The target is the addiction module toxin RelE from Bacteroidota.

Target sequence: MSYKIETIPVFDKQVKKLSKKHTSFKDDLTELALSLNEVPTQGIPLGNDCYKIRMAITSKGKGKSKGARLITHIYFSGEIIYMLYVFDKSEIENISPKKIKELLSYISR

Starting nanobody sequence: QVQLQESGGGLVQAGGSLRLSCAASGSTSKIYSMGWYRQAPGKQRELVAHSLLRTSDYYADSVKGRFTISRDNAKNTVYLQMNSLKPEDTAVYYCNARTAKDPKDFQSYWGQGTQVTVSS

Predicted starting complex, target first:
């Protein structure tokens, strides 16, 4: 059985913002979500079962290195992937451990 | 709303090759993923390979280097080239397509399956 995708309100706000800026963004994110649904552990581990995944923003035409970054948390025993945050690399260089801890606090488990 | 038709299965000797095809019809405009699963008798269905529009193709470790997935989006058709076949590749191979309305809302569609039998 595939992992269920869940989001938090902070993530949803970022998706709205990036979708307004980049016409391809929702389709790009949806495709990555389908990949994660079948292969949940992708990207660079950040600790606390969190991962950072590179994602192209196709309408920018620049590839994954200059696209977006997706922060996930994997709840293995419940088979759930939480999408915690997404940001454009050109606007934010990286995300701090403090921010990750804050994002995890929105998961009430 | 999506119908899938597999073809290309059959009986082949170990070391041989087969090419599977799967054509999608119906409401195909939002197909994000097409792929292949297999199920051997007494085993769970397992993902073999899947192809996405913008993301690198995925392969199960057991088939890497031997199988190649490809997709013709104009025909809504996915192919699985299976080389260097082994008896343990014997299974029913199922085509899968997935549509999505948003990142959290996926719908899966399955073909009827095509038998692949690899004799030693």

All structures and all effects of sequence changes described here are computed predictions, not measurements.

## Mutant 1: position 102

The parent, meaning the best design so far, is at first the starting nanobody. Its CDR3 residue Asp102 only grazes target Thr30. Is a mutant with alanine in place of Asp102 a stronger binder?

Result: No, it is predicted to be equivalent, so the parent stays. Alanine also just brushes Thr30, suggesting that this side chain contributes little.

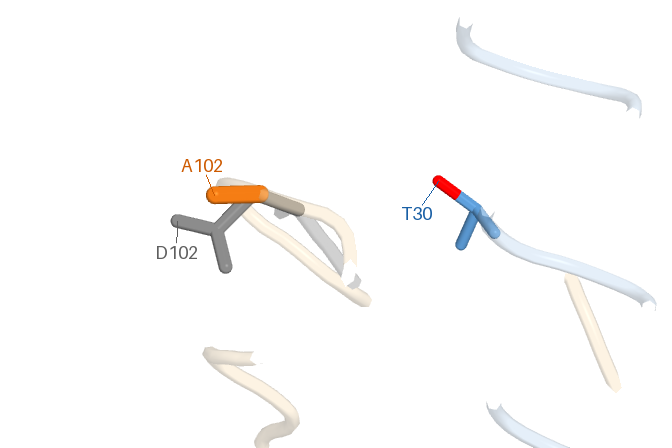
Alanine (new side chain, orange) in place of Asp102 (old, gray), beside target Thr30 (blue). Only one of the repeated predictions is pictured each time, with dashes for its possible hydrogen bonds; only those that persist from model to model count as bonds in the text.

## Mutant 2: positions 32 and 55

In CDR1, Tyr32 hydrogen-bonds to target Asp27 and lies against Thr30 and Leu34. In CDR2, Thr55 hydrogen-bonds to target Glu31. Is tryptophan in place of Tyr32, with serine in place of Thr55, favourable or unfavourable for binding?

Result: Neither; the pair looks neutral in the prediction and is dropped. Tryptophan adds contact with target Glu31 but loses the Asp27 hydrogen bond, possibly an even trade. Serine preserves threonine's bonds.

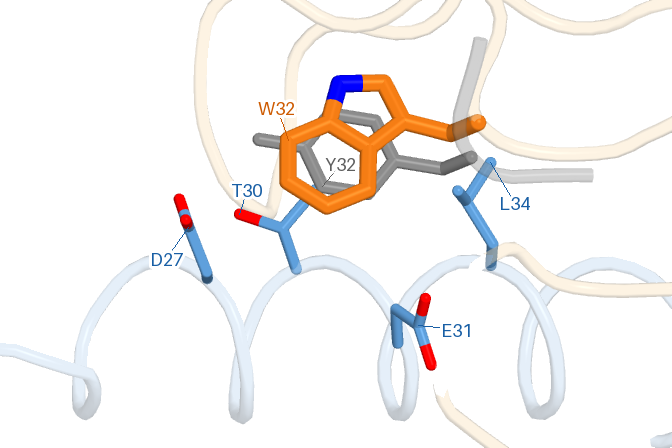
Tryptophan in place of Tyr32, with target Asp27, Thr30, Glu31 and Leu34.

## Mutant 3: positions 58 and 106

Binder Tyr58 (CDR2) touches target Val39, while Phe106 (CDR3) rests on target Ile5, Ala33, Leu34 and Asn37. With asparagine in place of Tyr58 and lysine in place of Phe106, is the nanobody a weaker or stronger partner?

Result: Far weaker, the prediction suggests, and the parent stays. The mutant cannot be placed reliably, so its contacts are unknown. A charge on a largely nonpolar patch is plausibly costly, though losing either ring could matter.

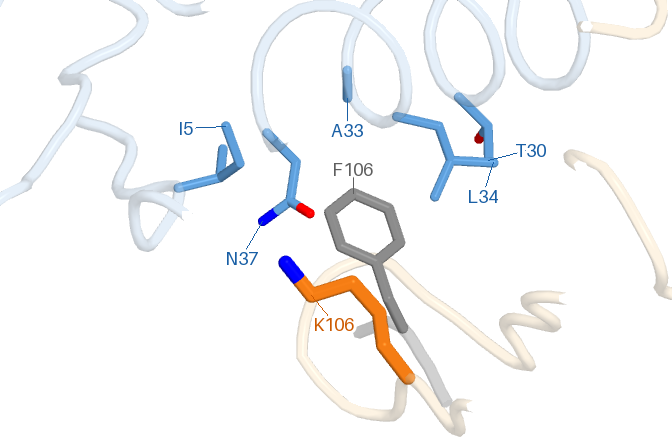
Lysine in place of Phe106, overlaid on the parent's pose, with target Ile5, Thr30, Ala33, Leu34 and Asn37.

## Mutant 4: positions 98 and 104

In CDR3, Arg98 forms a salt bridge with target Glu38 and hydrogen-bonds to Asn37 and the Leu34 backbone. Binder Lys104 touches target Ile5 and Thr7. Do lysine in place of Arg98 and glutamine in place of Lys104 make a weaker binder?

Result: No, predicted binding is about unchanged, and neither is kept. Lysine loses the hydrogen bonds but retains the salt bridge, which may be enough. Glutamine still touches Ile5 and hydrogen-bonds to Thr7.

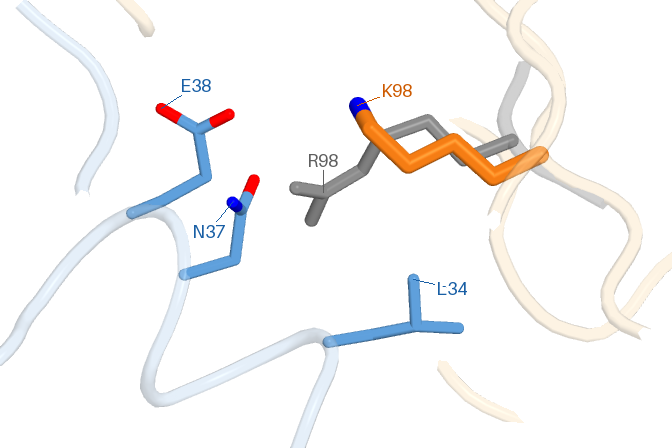
Lysine in place of Arg98, with target Leu34, Asn37 and Glu38.

## Mutant 5: position 53

Leu53 in CDR2 makes a backbone hydrogen bond to target Glu31. Does phenylalanine in place of Leu53 compromise recognition of the target?

Result: No, modelled recognition is essentially unaffected, and the parent stays. The bond persists, presumably because it does not involve the binder's side chain.

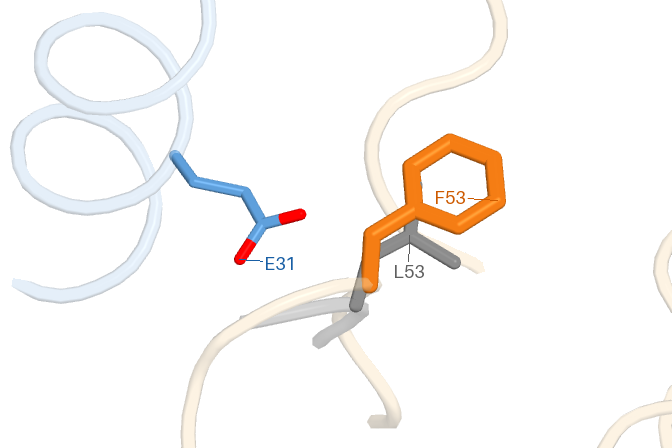
Phenylalanine in place of Leu53, with target Glu31.

## Mutant 6: position 103

Pro103 in CDR3 touches target Leu29. Is a mutant with phenylalanine in place of Pro103 a stronger binder than the parent?

Result: Yes, it is predicted to be stronger and becomes the parent. The ring keeps target Leu29 and also reaches Thr7, Phe11, Thr30 and Met83. It probably fills a largely hydrophobic hollow between helices and strands that proline is too small to occupy.

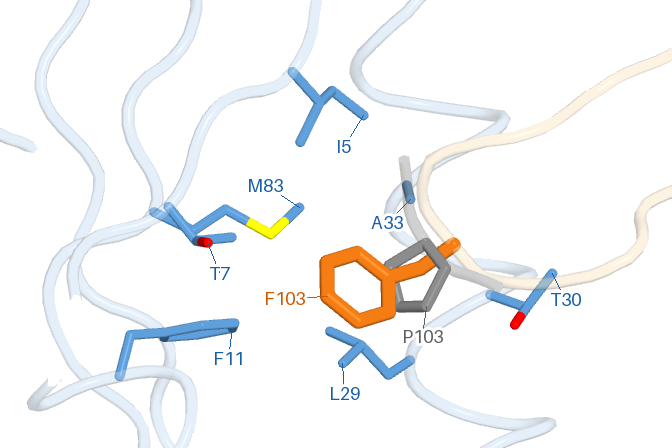
Phenylalanine in place of Pro103, with target residues including Thr7, Phe11, Leu29, Thr30 and Met83.

## Mutant 7: positions 55, 98 and 106

Binder Thr55 bonds to target Glu31, binder Arg98 to target Asn37 and Glu38, and binder Phe106 covers the patch around target Ile5 and Leu34. Is combining arginine in place of Thr55, lysine in place of Arg98 and tryptophan in place of Phe106 favourable or unfavourable?

Result: Favourable for predicted binding, and all three carry forward. Arginine lies along target Glu31 and Leu32, lysine keeps the Glu38 salt bridge, and tryptophan covers the same patch. Elsewhere, binder Lys30 pairs with target Asp27, and binder Leu47 and Phe103 reach target Glu38 and Ile5, respectively. More buried surface may explain the gain, but no single replacement can be credited.

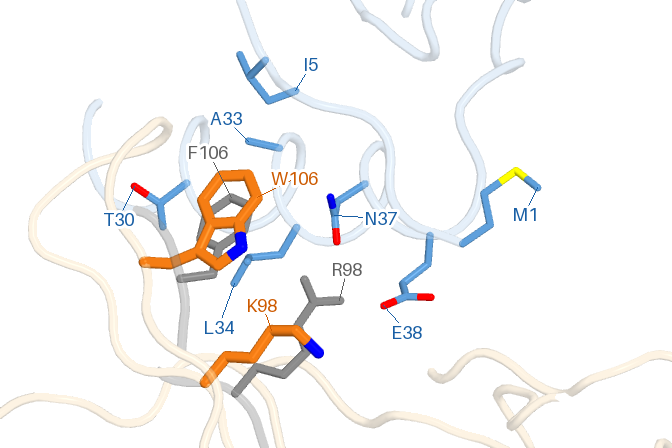
Tryptophan in place of Phe106 and lysine in place of Arg98, with target residues including Ile5, Leu34, Asn37 and Glu38.

## Mutant 8: positions 53 and 104

Binder Leu53 bonds through its backbone to target Glu31, and binder Lys104 touches target Ile5 and Thr7. With arginine in place of Leu53 and isoleucine in place of Lys104, is the nanobody a weaker or stronger partner?

Result: Weaker, it appears from the prediction, so both are dropped. Arginine adds a salt bridge to Glu31, but isoleucine misses Thr7, and the contacts just gained by binder Lys30 and Phe103 disappear. These losses may outweigh the added bridge.

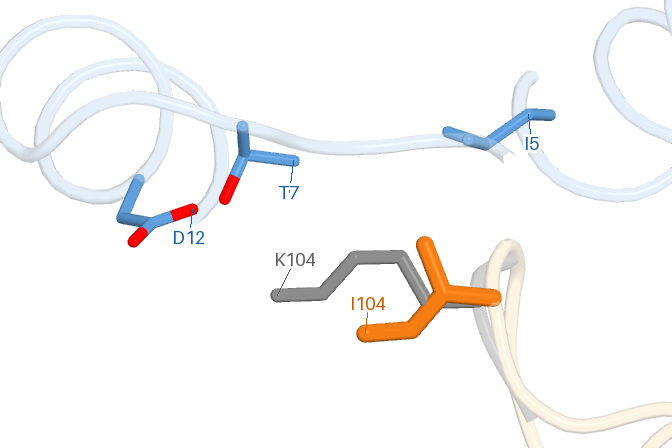
Isoleucine in place of Lys104, with target Ile5, Thr7 and Asp12.

## Mutant 9: positions 32 and 33

In CDR1, Tyr32 hydrogen-bonds to target Asp27, while Ser33 hardly reaches target Leu34. Do histidine in place of Tyr32 and leucine in place of Ser33 make a weaker binder?

Result: No, a stronger one is predicted, and it becomes the parent. Histidine hydrogen-bonds to target Glu31 while touching Asp27, Thr30 and Leu34, and leucine settles against Leu34. Binder Arg54 gains a hydrogen bond to target Thr58, though binder Lys30 and Lys104 lose contacts. Both the histidine bond and better nonpolar cover of Leu34 could contribute.

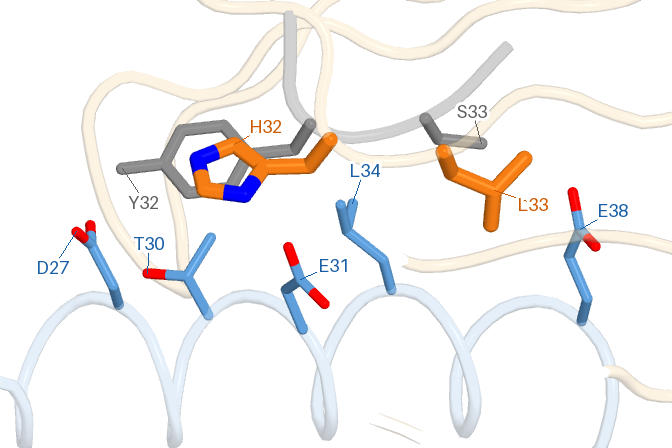
Histidine in place of Tyr32 and leucine in place of Ser33, with target Asp27, Thr30, Glu31, Leu34 and Glu38.

## Mutant 10: position 53

Binder Leu53 still offers only its backbone bond to target Glu31. Does isoleucine in place of Leu53 compromise recognition?

Result: No, predicted recognition is much the same, and the parent stays. The bond survives, as expected of a backbone contact, although binder Phe103 no longer rests against target Thr30.

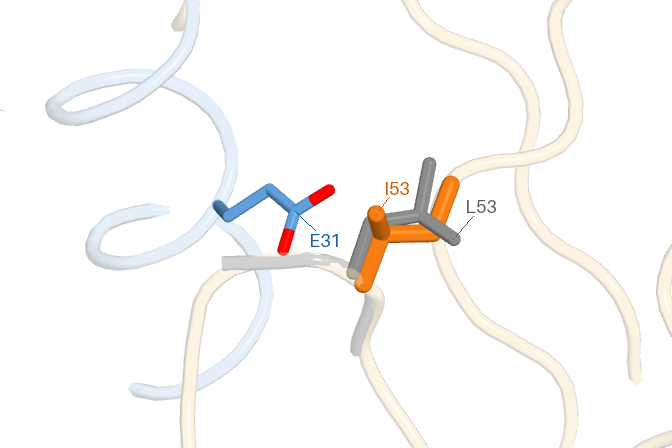
Isoleucine in place of Leu53, with target Glu31.

## Mutant 11: positions 33 and 103

Binder Leu33 touches target Leu34, and binder Phe103 sits among target Ile5, Thr7, Phe11, Leu29, Thr30 and Met83. With glycine in place of Leu33 and tryptophan in place of Phe103, is the mutant a stronger binder than the parent?

Result: No, it is predicted to be far weaker and is dropped. Glycine makes no lasting contact. Tryptophan shifts toward target Val15 and Lys26, giving up Ile5, Thr7, Phe11 and Met83. It may be too bulky for the hollow, but its effect cannot be separated from losing leucine.

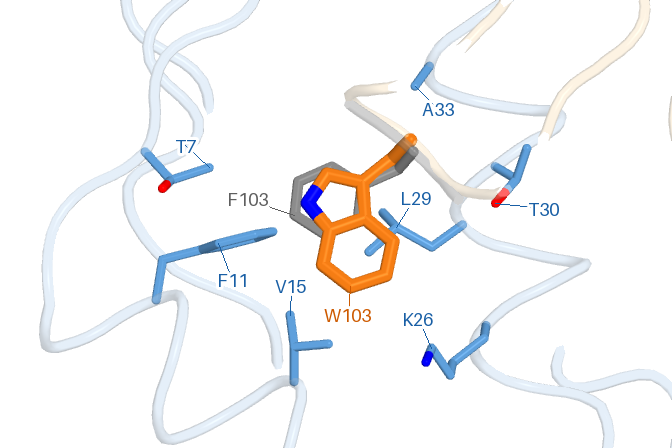
Tryptophan in place of Phe103, with target residues including Phe11, Val15, Lys26 and Leu29.

## Mutant 12: positions 54, 98 and 102

Arg54 in CDR2 forms salt bridges with target Asp27 and Asp28. Binder Lys98 pairs with target Glu38, and binder Asp102 grazes target Thr30. Is combining isoleucine in place of Arg54, arginine in place of Lys98 and glutamate in place of Asp102 favourable or unfavourable?

Result: Unfavourable for computed binding, so the parent stays. Isoleucine loses both bridges and the bond to target Thr58. Arginine keeps target Glu38 and adds Asn37, while glutamate remains peripheral. Binder Phe103 also loses a backbone bond to target Thr30. These contacts do not single out a cause.

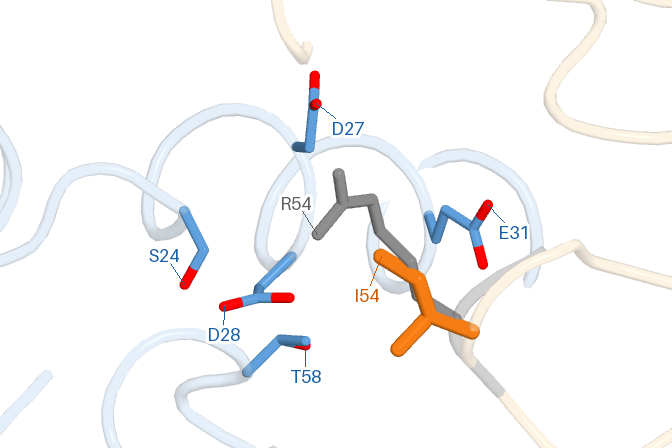
Isoleucine in place of Arg54, with target Ser24, Asp27, Asp28, Glu31 and Thr58.

## Mutant 13: positions 53 and 106

Binder Leu53 bonds to target Glu31, and binder Trp106 covers target Ile5, Leu34 and Asn37. With asparagine in place of Leu53 and leucine in place of Trp106, is the nanobody a weaker or stronger partner?

Result: Weaker, as modelled, and neither is kept. Asparagine preserves the backbone bond, but leucine falls short of Ile5, and binder His32 loses target Asp27 and Glu31. Removing the large ring is a plausible cause, though it is not tested alone.

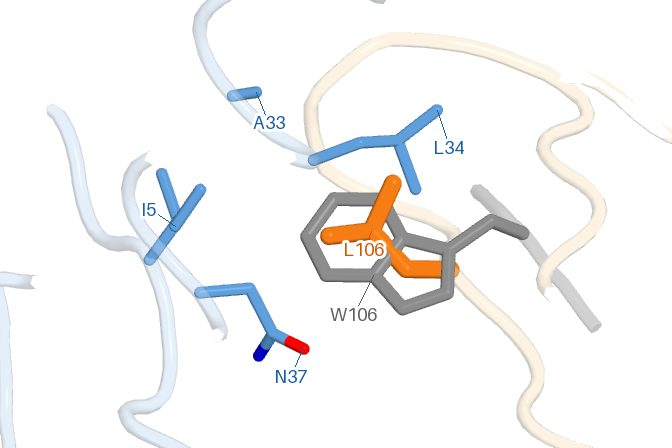
Leucine in place of Trp106, with target Ile5, Ala33, Leu34 and Asn37.

## Mutant 14: positions 53 and 99

Binder Leu53 has its backbone bond to target Glu31, whereas Thr99 in CDR3 makes no consistent contact. Do isoleucine in place of Leu53 and glutamate in place of Thr99 make a weaker binder?

Result: No, predicted binding is about unchanged despite a few added contacts elsewhere, and the parent stays. Neither new side chain engages the target, which probably explains the tolerance.

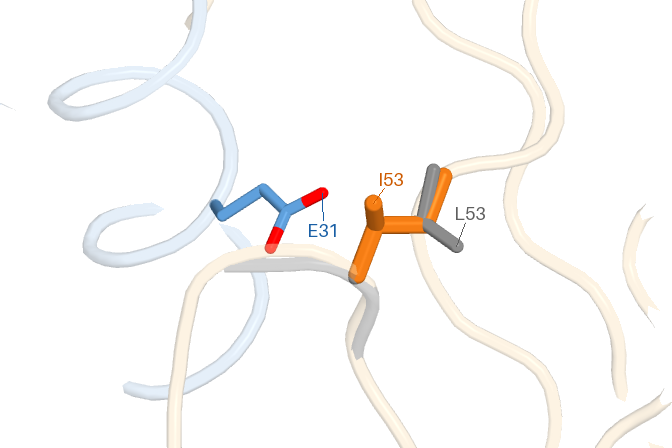
Isoleucine in place of Leu53, beside target Glu31.

## Mutant 15: positions 30 and 104

Lys30 in CDR1 now has no stable partner, and binder Lys104 only skims target Ile5 and Thr7. Do proline in place of Lys30 and glutamine in place of Lys104 compromise recognition?

Result: No, computed recognition is essentially unaffected, and neither is kept. Proline stays disengaged, while glutamine hydrogen-bonds to the backbone of target Ile5. Both positions seem peripheral in this parent.

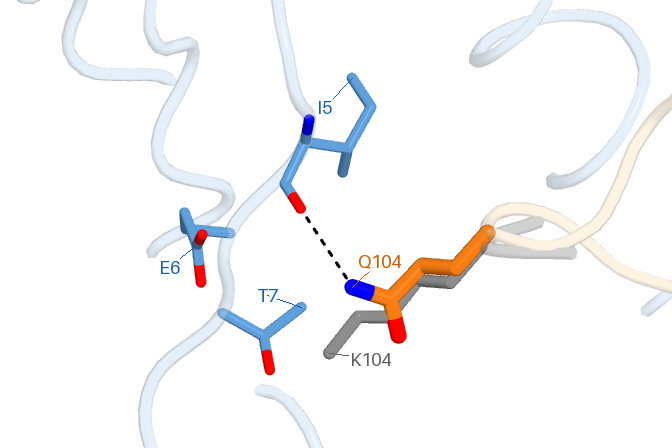
Glutamine in place of Lys104, with target Ile5, Glu6 and Thr7.

## Mutant 16: position 104

Binder Lys104 again starts out just brushing target Ile5 and Thr7. Does glutamine in place of Lys104, on its own, give a stronger binder than the parent?

Result: No, an equivalent one is predicted, and the parent stays. The Ile5 backbone bond forms again, perhaps offset by binder His32 losing contact with target Asp27.

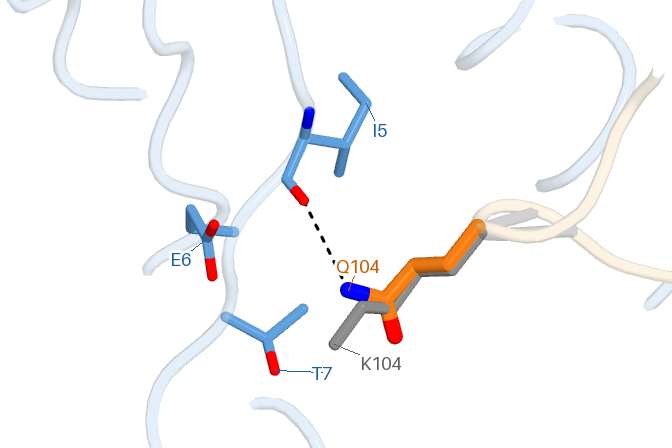
Glutamine in place of Lys104, beside target Ile5, Glu6 and Thr7.

## Mutant 17: position 54

Binder Arg54 bridges to target Asp27 and Asp28, hydrogen-bonds to Thr58 and touches Glu31. Is alanine in place of Arg54 favourable or unfavourable for binding?

Result: Neither; it is predicted to be neutral, and the parent stays. Alanine keeps only the Glu31 contacts, including a backbone bond. Binder Lys30 takes up target Asp27, and binder Leu33 and Leu52 gain contacts, which may compensate. Losing arginine's bridges is therefore unlikely to explain mutant 12 by itself.

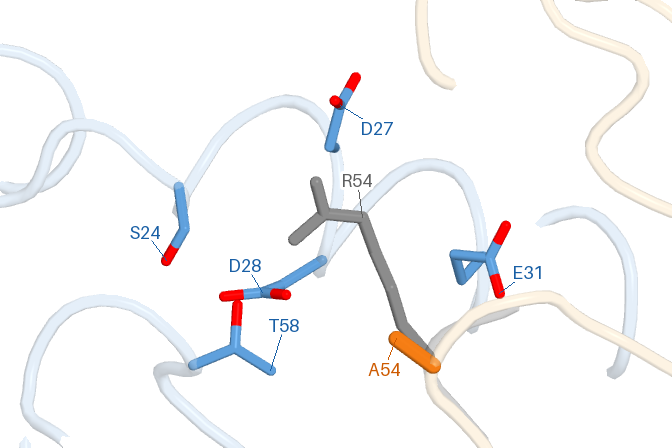
Alanine in place of Arg54, with target Ser24, Asp27, Asp28, Glu31 and Thr58.

## What the predictions favour

The best design is mutant 9, which has a confidently modelled interface and is predicted to bind far better than the start. It differs at His32, Leu33, Arg55, Lys98, Phe103 and Trp106.

Final sequence: QVQLQESGGGLVQAGGSLRLSCAASGSTSKIHLMGWYRQAPGKQRELVAHSLLRRSDYYADSVKGRFTISRDNAKNTVYLQMNSLKPEDTAVYYCNAKTAKDFKDWQSYWGQGTQVTVSS

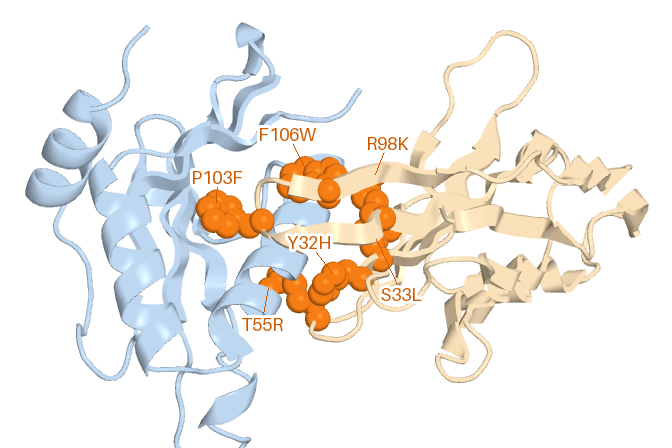
The final complex, with the target pale blue, the binder pale orange and the changed side chains as orange spheres.

The predictions favour aromatic side chains in CDR3. Phenylalanine at binder position 103, reaching target Phe11, Leu29 and Met83, is the only gain traced to a single replacement. Position 106 suits phenylalanine or tryptophan over target Ile5 and Leu34.

Along the target's acidic helix, the favoured binder residues, each gained in combination, are His32 and Arg55 at target Glu31, Leu33 against target Leu34, and a positive charge at 98 facing target Glu38. Binder Tyr37 and His50 also hydrogen-bond to that glutamate. Binder positions 30, 53, 54, 99, 102 and 104 each tolerate some change, and an extra salt bridge or hydrogen bond does not reliably improve predicted binding.

The predictions disfavour lysine or leucine at 106, loss of the binder's Tyr58 ring, tryptophan at 103 with glycine at 33, arginine at 53 with isoleucine at 104, and the trio in mutant 12. All of these are seen only in combined mutants, so each replacement's share is uncertain.